Interviewer: The target is a DUF5659 domain-containing protein: MNYETRTYRFSGSMKLADEIAMLAIKYQLRVSTRTNTGIIKKSHFFEIFGDTPAFARFESAMESTKRRLK

The starting antibody Fv, numbered sequentially along each chain, is: VH: QVQLQQSGAELVKPGASVKISCKASGVTSTSLDMNWVKQRPGKGLEWIGQIDLGDGDINYNGKFKGKATLTADKSSSTAYMQLSSLSSEDSAVYFCARPRGYYLIFSFSYWGQGTSVTVSS VL: DIQMTQTTSSLSASLGDRVTISCRASQDVAKRLNWYQQKPDGTVKLLIYYGDDLQSGVPSRFSGSGSGTDYSLTISNLEQEDIATYFCQQILSLPLTFGGGTKLEIK

Computed backbone of the complex, before any changes:
């Protein structure tokens, strides 16, 4: 097993951030989040730790979710 | 409209195995998670696990590892659950359930009709 | 594992009443909680997701509330079709877990 940490930054609603956190849980990745509040859109930081192969599936699903939940 | 059709009721003897199917129809293109849920009479619901029909990834509830085996056929949009070494505690109604799409992935908008499994000696 | 507790196993009410069904999680689930309805014939329907979001096609007399460990489903203006068992479900972590259910009956 090859464990690594990757970081992600994106803007969007709390619902989008919640969905992305659930995707990380689905792929058995550990997730820590921080959200900087803006008036209209929030900026989210995700620090994600887990097995390297899981990230490809997570990233593909995350990008699909971002497109659908703008 | 998405519909989930499960295979029919099973009456089986202790020690046997059974395989339940769940076919999705009305799906427009996207491979999605299929979840399985157990309900014993007078008991609550227990999540057994999920399988991603797109990439075959599986998560099991640890209580059901070794009891349940999840498989899928992406081309026919059908998920399967095999229950092995059946005992009276496996007598229950088993549901397949899935989210609407590629978001709300743990919120099950569609449920099959349930498959009754009765283990009798 | 996160345990979900619905301490009221059954509940009786009259048509037109307002009823509240409670659900408690063994830890903070941050509104990652669903409500389901199971009719007497066994059919199951999602009512509420993310603690208080109403699923499409669900009547507005259903509402969810709560935060942290304590959540509620409220049914206002109770109708005959609301005879069912109601389950909460946490979606914060695997394994996903459900409450034991609350059976609602009409007097």
């Amino acid at each position: 097993m090859n464990y690594e940490t990757r970081t992600y930054r994106f803007s969007g609603s709390m619902k989008l951030a919640d969905e992305i956190a659930m995707l990380a849980i689905k792929y058995q990745l550990r997730v820590s989040t921080r959200t900087n509040t803006g008036i209209i859109k929030k900026s989210h930081f995700f620090e994600i730790f887990g097995d390297t192969p899981a990230f490809a599936r997570f990233e593909s699903a995350m990008e699909s979710t971002k497109r659908r939940l703008k | 409209q998405v519909q989930l059709q499960q295979s029919g009721a099973e009456l089986v003897k202790p020690g046997a195995s059974v395989k339940i199917s769940c076919k999705a129809s009305g799906v427009t293109s996207t491979s999605l998670d299929m979840n399985w849920v157990k309900q014993r009479p007078g008991k609550g619901l227990e999540w057994i696990g999920q399988i991603d029909l797109g990439d075959g990834d599986i998560n099991y509830n640890g209580k059901f590892k070794g009891k349940a085996t999840l498989t899928a056929d992406k081309s026919s949009s059908t998920a399967y659950m095999q229950l092995s070494s059946l005992s009276s505690e496996d007598s229950a109604v088993y549901f397949c359930a899935r989210p609407r799409g590629y978001y709300l992935i743990f919120s099950f908008s569609y449920w099959g009709q349930g498959t009754s499994v009765t283990v009798s000696s | 594992d996160i345990q979900m507790t619905q301490t009221t196993s059954s509940l009786s009410a009259s048509l037109g009443d307002r009823v509240t069904i409670s659900c408690r999680a063994s830890q903070d689930v941050a509104k990652r909680l669903n409500w389901y309805q199971q009719k007497p014939d066994g059919t199951v329907k999602l009512l509420i997701y993310y603690g208080d979001d109403l699923q499409s096609g669900v009547p507005s007399r259903f509402s969810g509330s709560g935060s942290g460990t304590d959540y509620s489903l409220t049914i206002s203006n109770l109708e005959q079709e609301d005879i069912a068992t109601y389950f909460c479900q946490q979606i914060l972590s695997l394994p996903l877990t459900f409450g034991g259910g609350t059976k609602l009956e009409i007097k």

Designer: All structures and effects here come from a prediction model, not from measurement, and real binding may differ.

Interviewer: What does heavy-chain D55W+D57H do?

Designer: Predicted affinity rises, making this the incumbent. Both aspartates give up salt bridges to target R57. The tryptophan packs against that arginine instead, while the histidine rests on target Y27 and hydrogen-bonds to the target K26 backbone. Heavy-chain D52 also gains a hydrogen bond to Y27. Together these seem to outweigh the lost charge pairs.

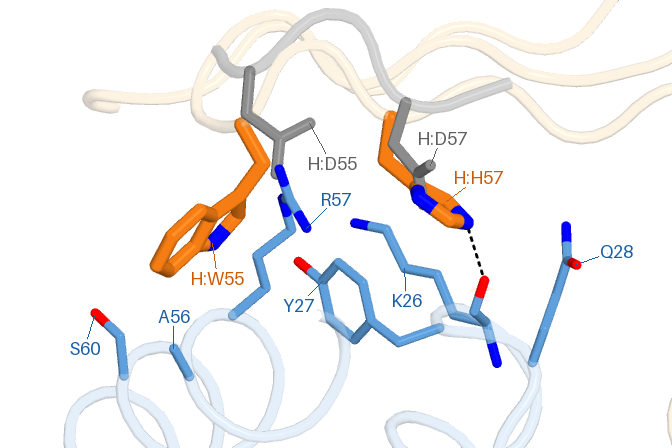
Heavy-chain D55W+D57H near target K26, Y27 and R57, with old side chains gray, new ones orange and target residues blue. These views use one predicted model apiece and draw its polar contacts as dashes; the text goes by what most predictions agree on, which may be fewer bonds.

Interviewer: How about heavy-chain H57Y+Y102F+L104P?

Designer: That is predicted to impair binding. It alters the new histidine, a tyrosine lying against target R68, and a leucine whose backbone hydrogen-bonds to target E19. Proline cannot donate that bond, but the modelled pose is too uncertain to show a cause.

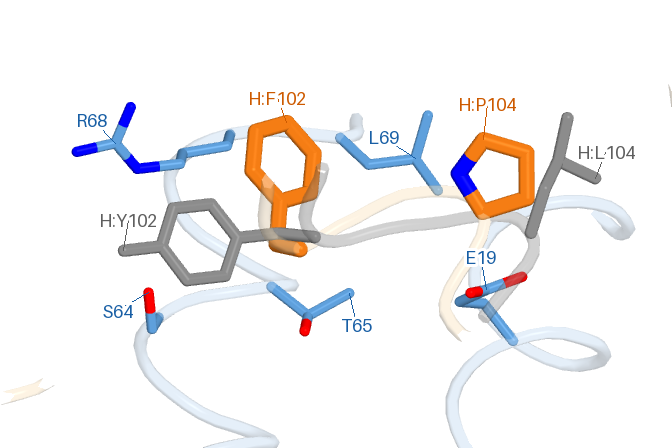
Heavy-chain Y102F+L104P with target E19, R68 and L69.

Interviewer: And heavy-chain Y102F+Y103H+F106I?

Designer: Predicted affinity falls sharply. In the incumbent, these rings cover target R68, E19, L69, M22, I25 and K26. Smaller side chains may cover that surface poorly, though the candidate cannot be placed reliably.

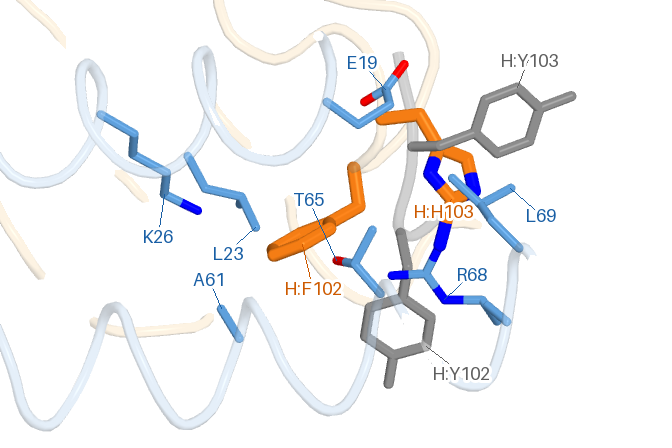
Heavy-chain Y102F+Y103H among target E19, T65, R68 and L69.

Interviewer: What happens with heavy-chain N59Y+Y102F?

Designer: The pair is predicted to be very damaging. Heavy-chain N59 hydrogen-bonds to target Q28 and the K26 backbone, which a bulky tyrosine may be unable to do. There is no dependable structure, and neither mutation can be blamed alone.

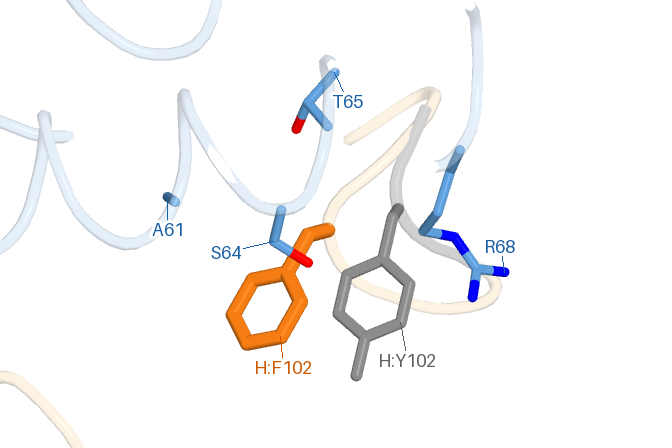
Heavy-chain Y102F beside target A61, S64, T65 and R68.

Interviewer: What about heavy-chain D52E+Y102W?

Designer: This is expected to enhance affinity, and both mutations carry forward. The glutamate keeps the salt bridge to target K26 and the hydrogen bond to Y27, though it loses the packing against K26. Tryptophan lies against target R68 as tyrosine did. Its broader ring may help, but the contacts do not clearly explain the gain.

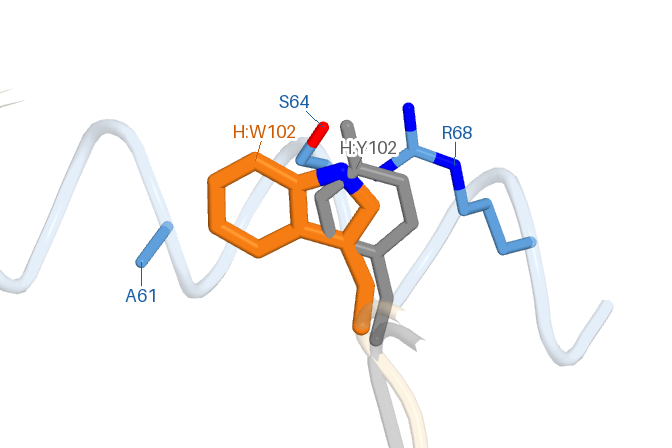
Heavy-chain Y102W beside target A61, S64 and R68.

Interviewer: How does heavy-chain E52D+H57K with light-chain L92Q fare?

Designer: It is expected to reduce affinity greatly. The lysine turns to target Q28, abandoning histidine's hold on the K26 backbone and Y27. The aspartate still pairs with target K26 but loses the Y27 hydrogen bond. Light-chain position 92 only grazes target I25 either way, so the heavy-chain losses seem the likelier cause.

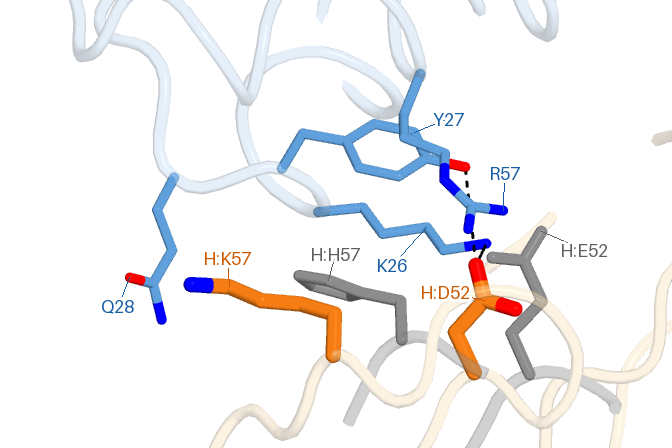
Heavy-chain E52D+H57K around target K26, Y27 and Q28.

Interviewer: And heavy-chain N59Y with light-chain D53G+I91T?

Designer: Predicted affinity falls steeply. The mutations remove the asparagine's hydrogen-bonding amide, an aspartate paired with target K15, and an isoleucine touching target M22. Any of these could matter, and the new arrangement is uncertain.

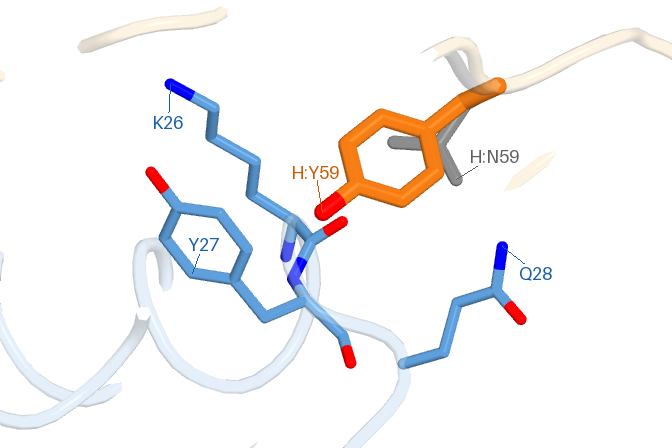
Heavy-chain N59Y, overlaid on the incumbent's pose, near target K26, Y27 and Q28.

Interviewer: What does light-chain Y50F+D53V+L94A give?

Designer: It is predicted to impair binding severely. Phenylalanine lacks the hydroxyl for tyrosine's hydrogen bond to target E19, valine cannot form the salt bridge to target K15, and alanine has less reach toward target I25. These are chemical inferences, since no trustworthy pose emerges.

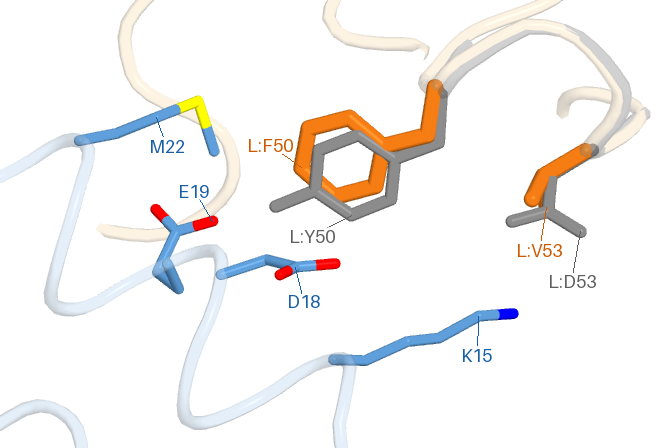
Light-chain Y50F+D53V, overlaid on the incumbent's pose, near target K15, E19 and M22.

Interviewer: What about heavy-chain Y103L+F106Y?

Designer: That is predicted to be highly damaging. Leucine keeps the contact with target L69 but loses E19. The new tyrosine merely brushes target M22 and K26, whereas phenylalanine nestled against both and I25. The added hydroxyl may fit poorly on that largely nonpolar patch. Light-chain Y50 gains contact with target K15, apparently too little to compensate.

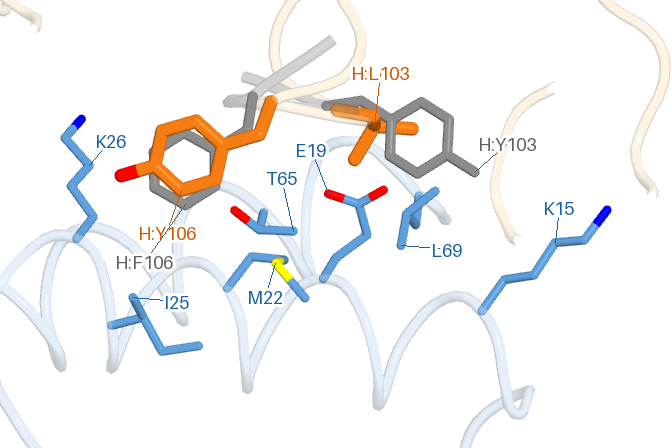
Heavy-chain Y103L+F106Y with target E19, M22, I25, K26 and L69.

Interviewer: And heavy-chain W55D with light-chain R32K+Y50K?

Designer: This candidate is predicted to improve binding and becomes the incumbent. Heavy-chain D55 recovers its salt bridge to target R57, which heavy-chain H57 now touches too. Light-chain K32 keeps the bridge to target D18 without arginine's closeness to the positive target R34. Light-chain K50 trades contacts with target E19 and M22 for packing and a salt bridge at D18. Target K15 loses its bridge to light-chain D53 but meets heavy-chain Y103. Better charge matching plausibly explains the combined gain.

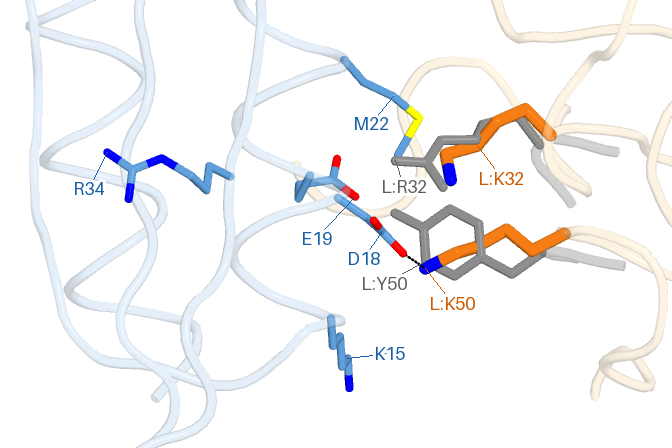
Light-chain R32K+Y50K near target D18, E19, M22 and R34.

Interviewer: How does heavy-chain L104P with light-chain A30S do?

Designer: Predicted affinity falls. Proline loses the backbone hydrogen bond to target E19, while light-chain position 30 has no lasting contact before or after. Elsewhere, heavy-chain H57 loses its bond to target K26, and packing slips at target L69 and D18, so the cost may be spread across the interface.

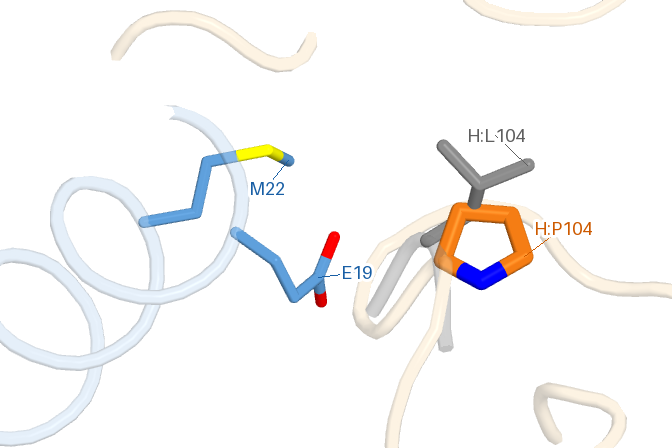
Heavy-chain L104P beside target E19 and M22.

Interviewer: And heavy-chain E52D+L104P?

Designer: The pair is predicted to be tolerated, with about equal affinity, so the incumbent stays. The backbone bond to target E19 disappears again, suggesting it is dispensable here. The aspartate keeps the bridge to target K26, while heavy-chain D55 takes over the hydrogen bond to target Y27 and drops its bridge to R57. Heavy-chain T30 gains contact with target R68. These exchanges may roughly cancel.

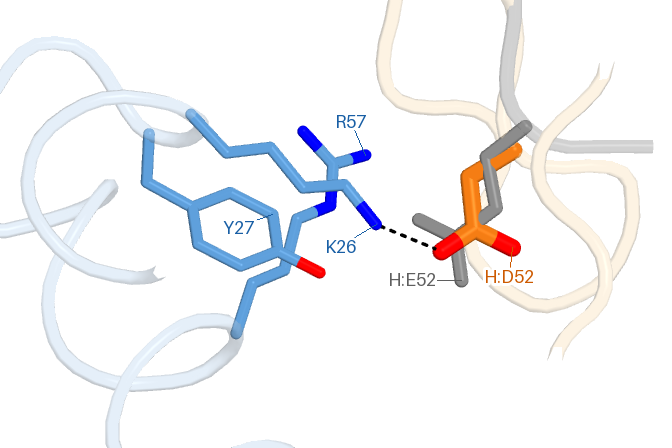
Heavy-chain E52D with target K26, Y27 and R57.

Interviewer: What does heavy-chain G101D do alone?

Designer: It is predicted to be advantageous and is kept. Glycine made no stable contact, whereas aspartate lies against target R68 and forms a salt bridge. Heavy-chain W102 shifts from target R68 and L69 onto L23, A61 and S64. The gain belongs to this mutation, probably through both the charge pair and the repacking.

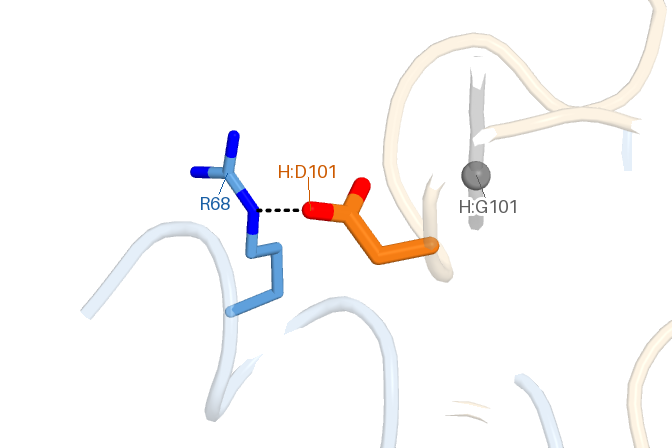
Heavy-chain G101D beside target R68.

Interviewer: And heavy-chain Y103R alone?

Designer: It is expected to reduce affinity substantially. Tyrosine spans target K15, E19, R68 and L69, but arginine retains only E19. Heavy-chain D101 also loses target R68, and heavy-chain W102 loses target A61. The ring probably braces the loop, and a positive charge may sit badly between target K15 and R68.

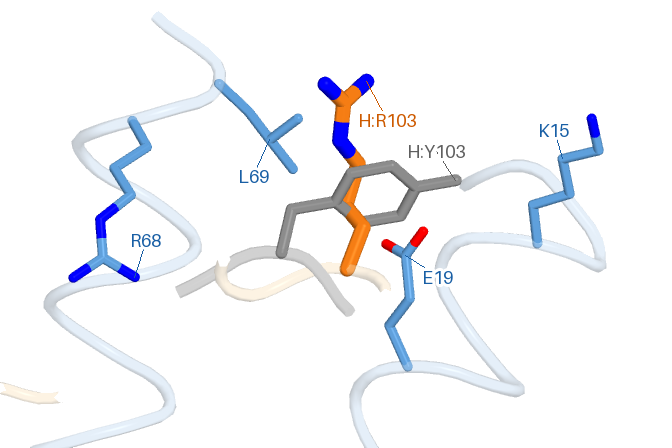
Heavy-chain Y103R among target K15, E19, R68 and L69.

Interviewer: What about heavy-chain L104D+F106L?

Designer: Predicted affinity falls a long way. Aspartate preserves the backbone bond to target E19 but brings a negative charge close to it, which likely repels. Leucine at 106 touches target M22 and I25 but no longer K26. The bridge from heavy-chain D101 to target R68 also breaks.

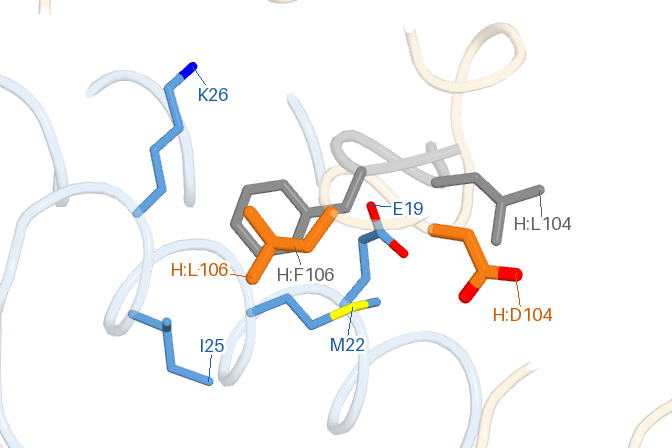
Heavy-chain L104D+F106L near target E19, M22, I25 and K26.

Interviewer: Which design comes out best overall?

Designer: The one carrying heavy-chain D52E+D57H+G101D+Y102W and light-chain R32K+Y50K. Its predicted affinity is far above the starting design's, and its interface is modelled with confidence.

Its sequence is: VH: QVQLQQSGAELVKPGASVKISCKASGVTSTSLDMNWVKQRPGKGLEWIGQIELGDGHINYNGKFKGKATLTADKSSSTAYMQLSSLSSEDSAVYFCARPRDWYLIFSFSYWGQGTSVTVSS VL: DIQMTQTTSSLSASLGDRVTISCRASQDVAKKLNWYQQKPDGTVKLLIYKGDDLQSGVPSRFSGSGSGTDYSLTISNLEQEDIATYFCQQILSLPLTFGGGTKLEIK

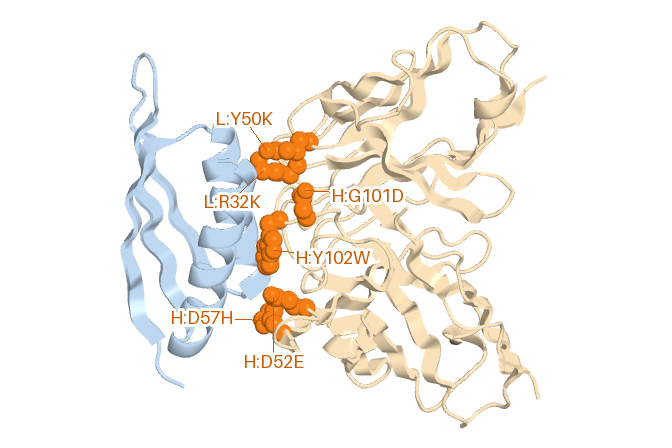
The whole final complex, with the target pale blue, the binder pale orange and side chains that differ from the start as orange spheres.

Interviewer: What does this target want from a binder?

Designer: The predictions favor matched charges around an aromatic, hydrophobic center. Heavy-chain acids at 33 and 52 meet target K26, with those at 55 and 101 meeting target R57 and R68, respectively. Light-chain lysines at 32 and 50 meet target D18. Heavy-chain H57 and N59 supply hydrogen bonds to the target K26 backbone.

In the center, heavy-chain W102 covers target L23, A61 and S64, and heavy-chain Y103 reaches from target K15 to L69. Heavy-chain I105 and F106, with light-chain L94, cover the patch around target M22 and I25.

The clearest thing to avoid is arginine at heavy-chain 103. The predictions also disfavor replacing heavy-chain H57, N59 or F106, putting phenylalanine at heavy-chain 102, or placing an acid beside target E19, though those warnings rest on combined mutations.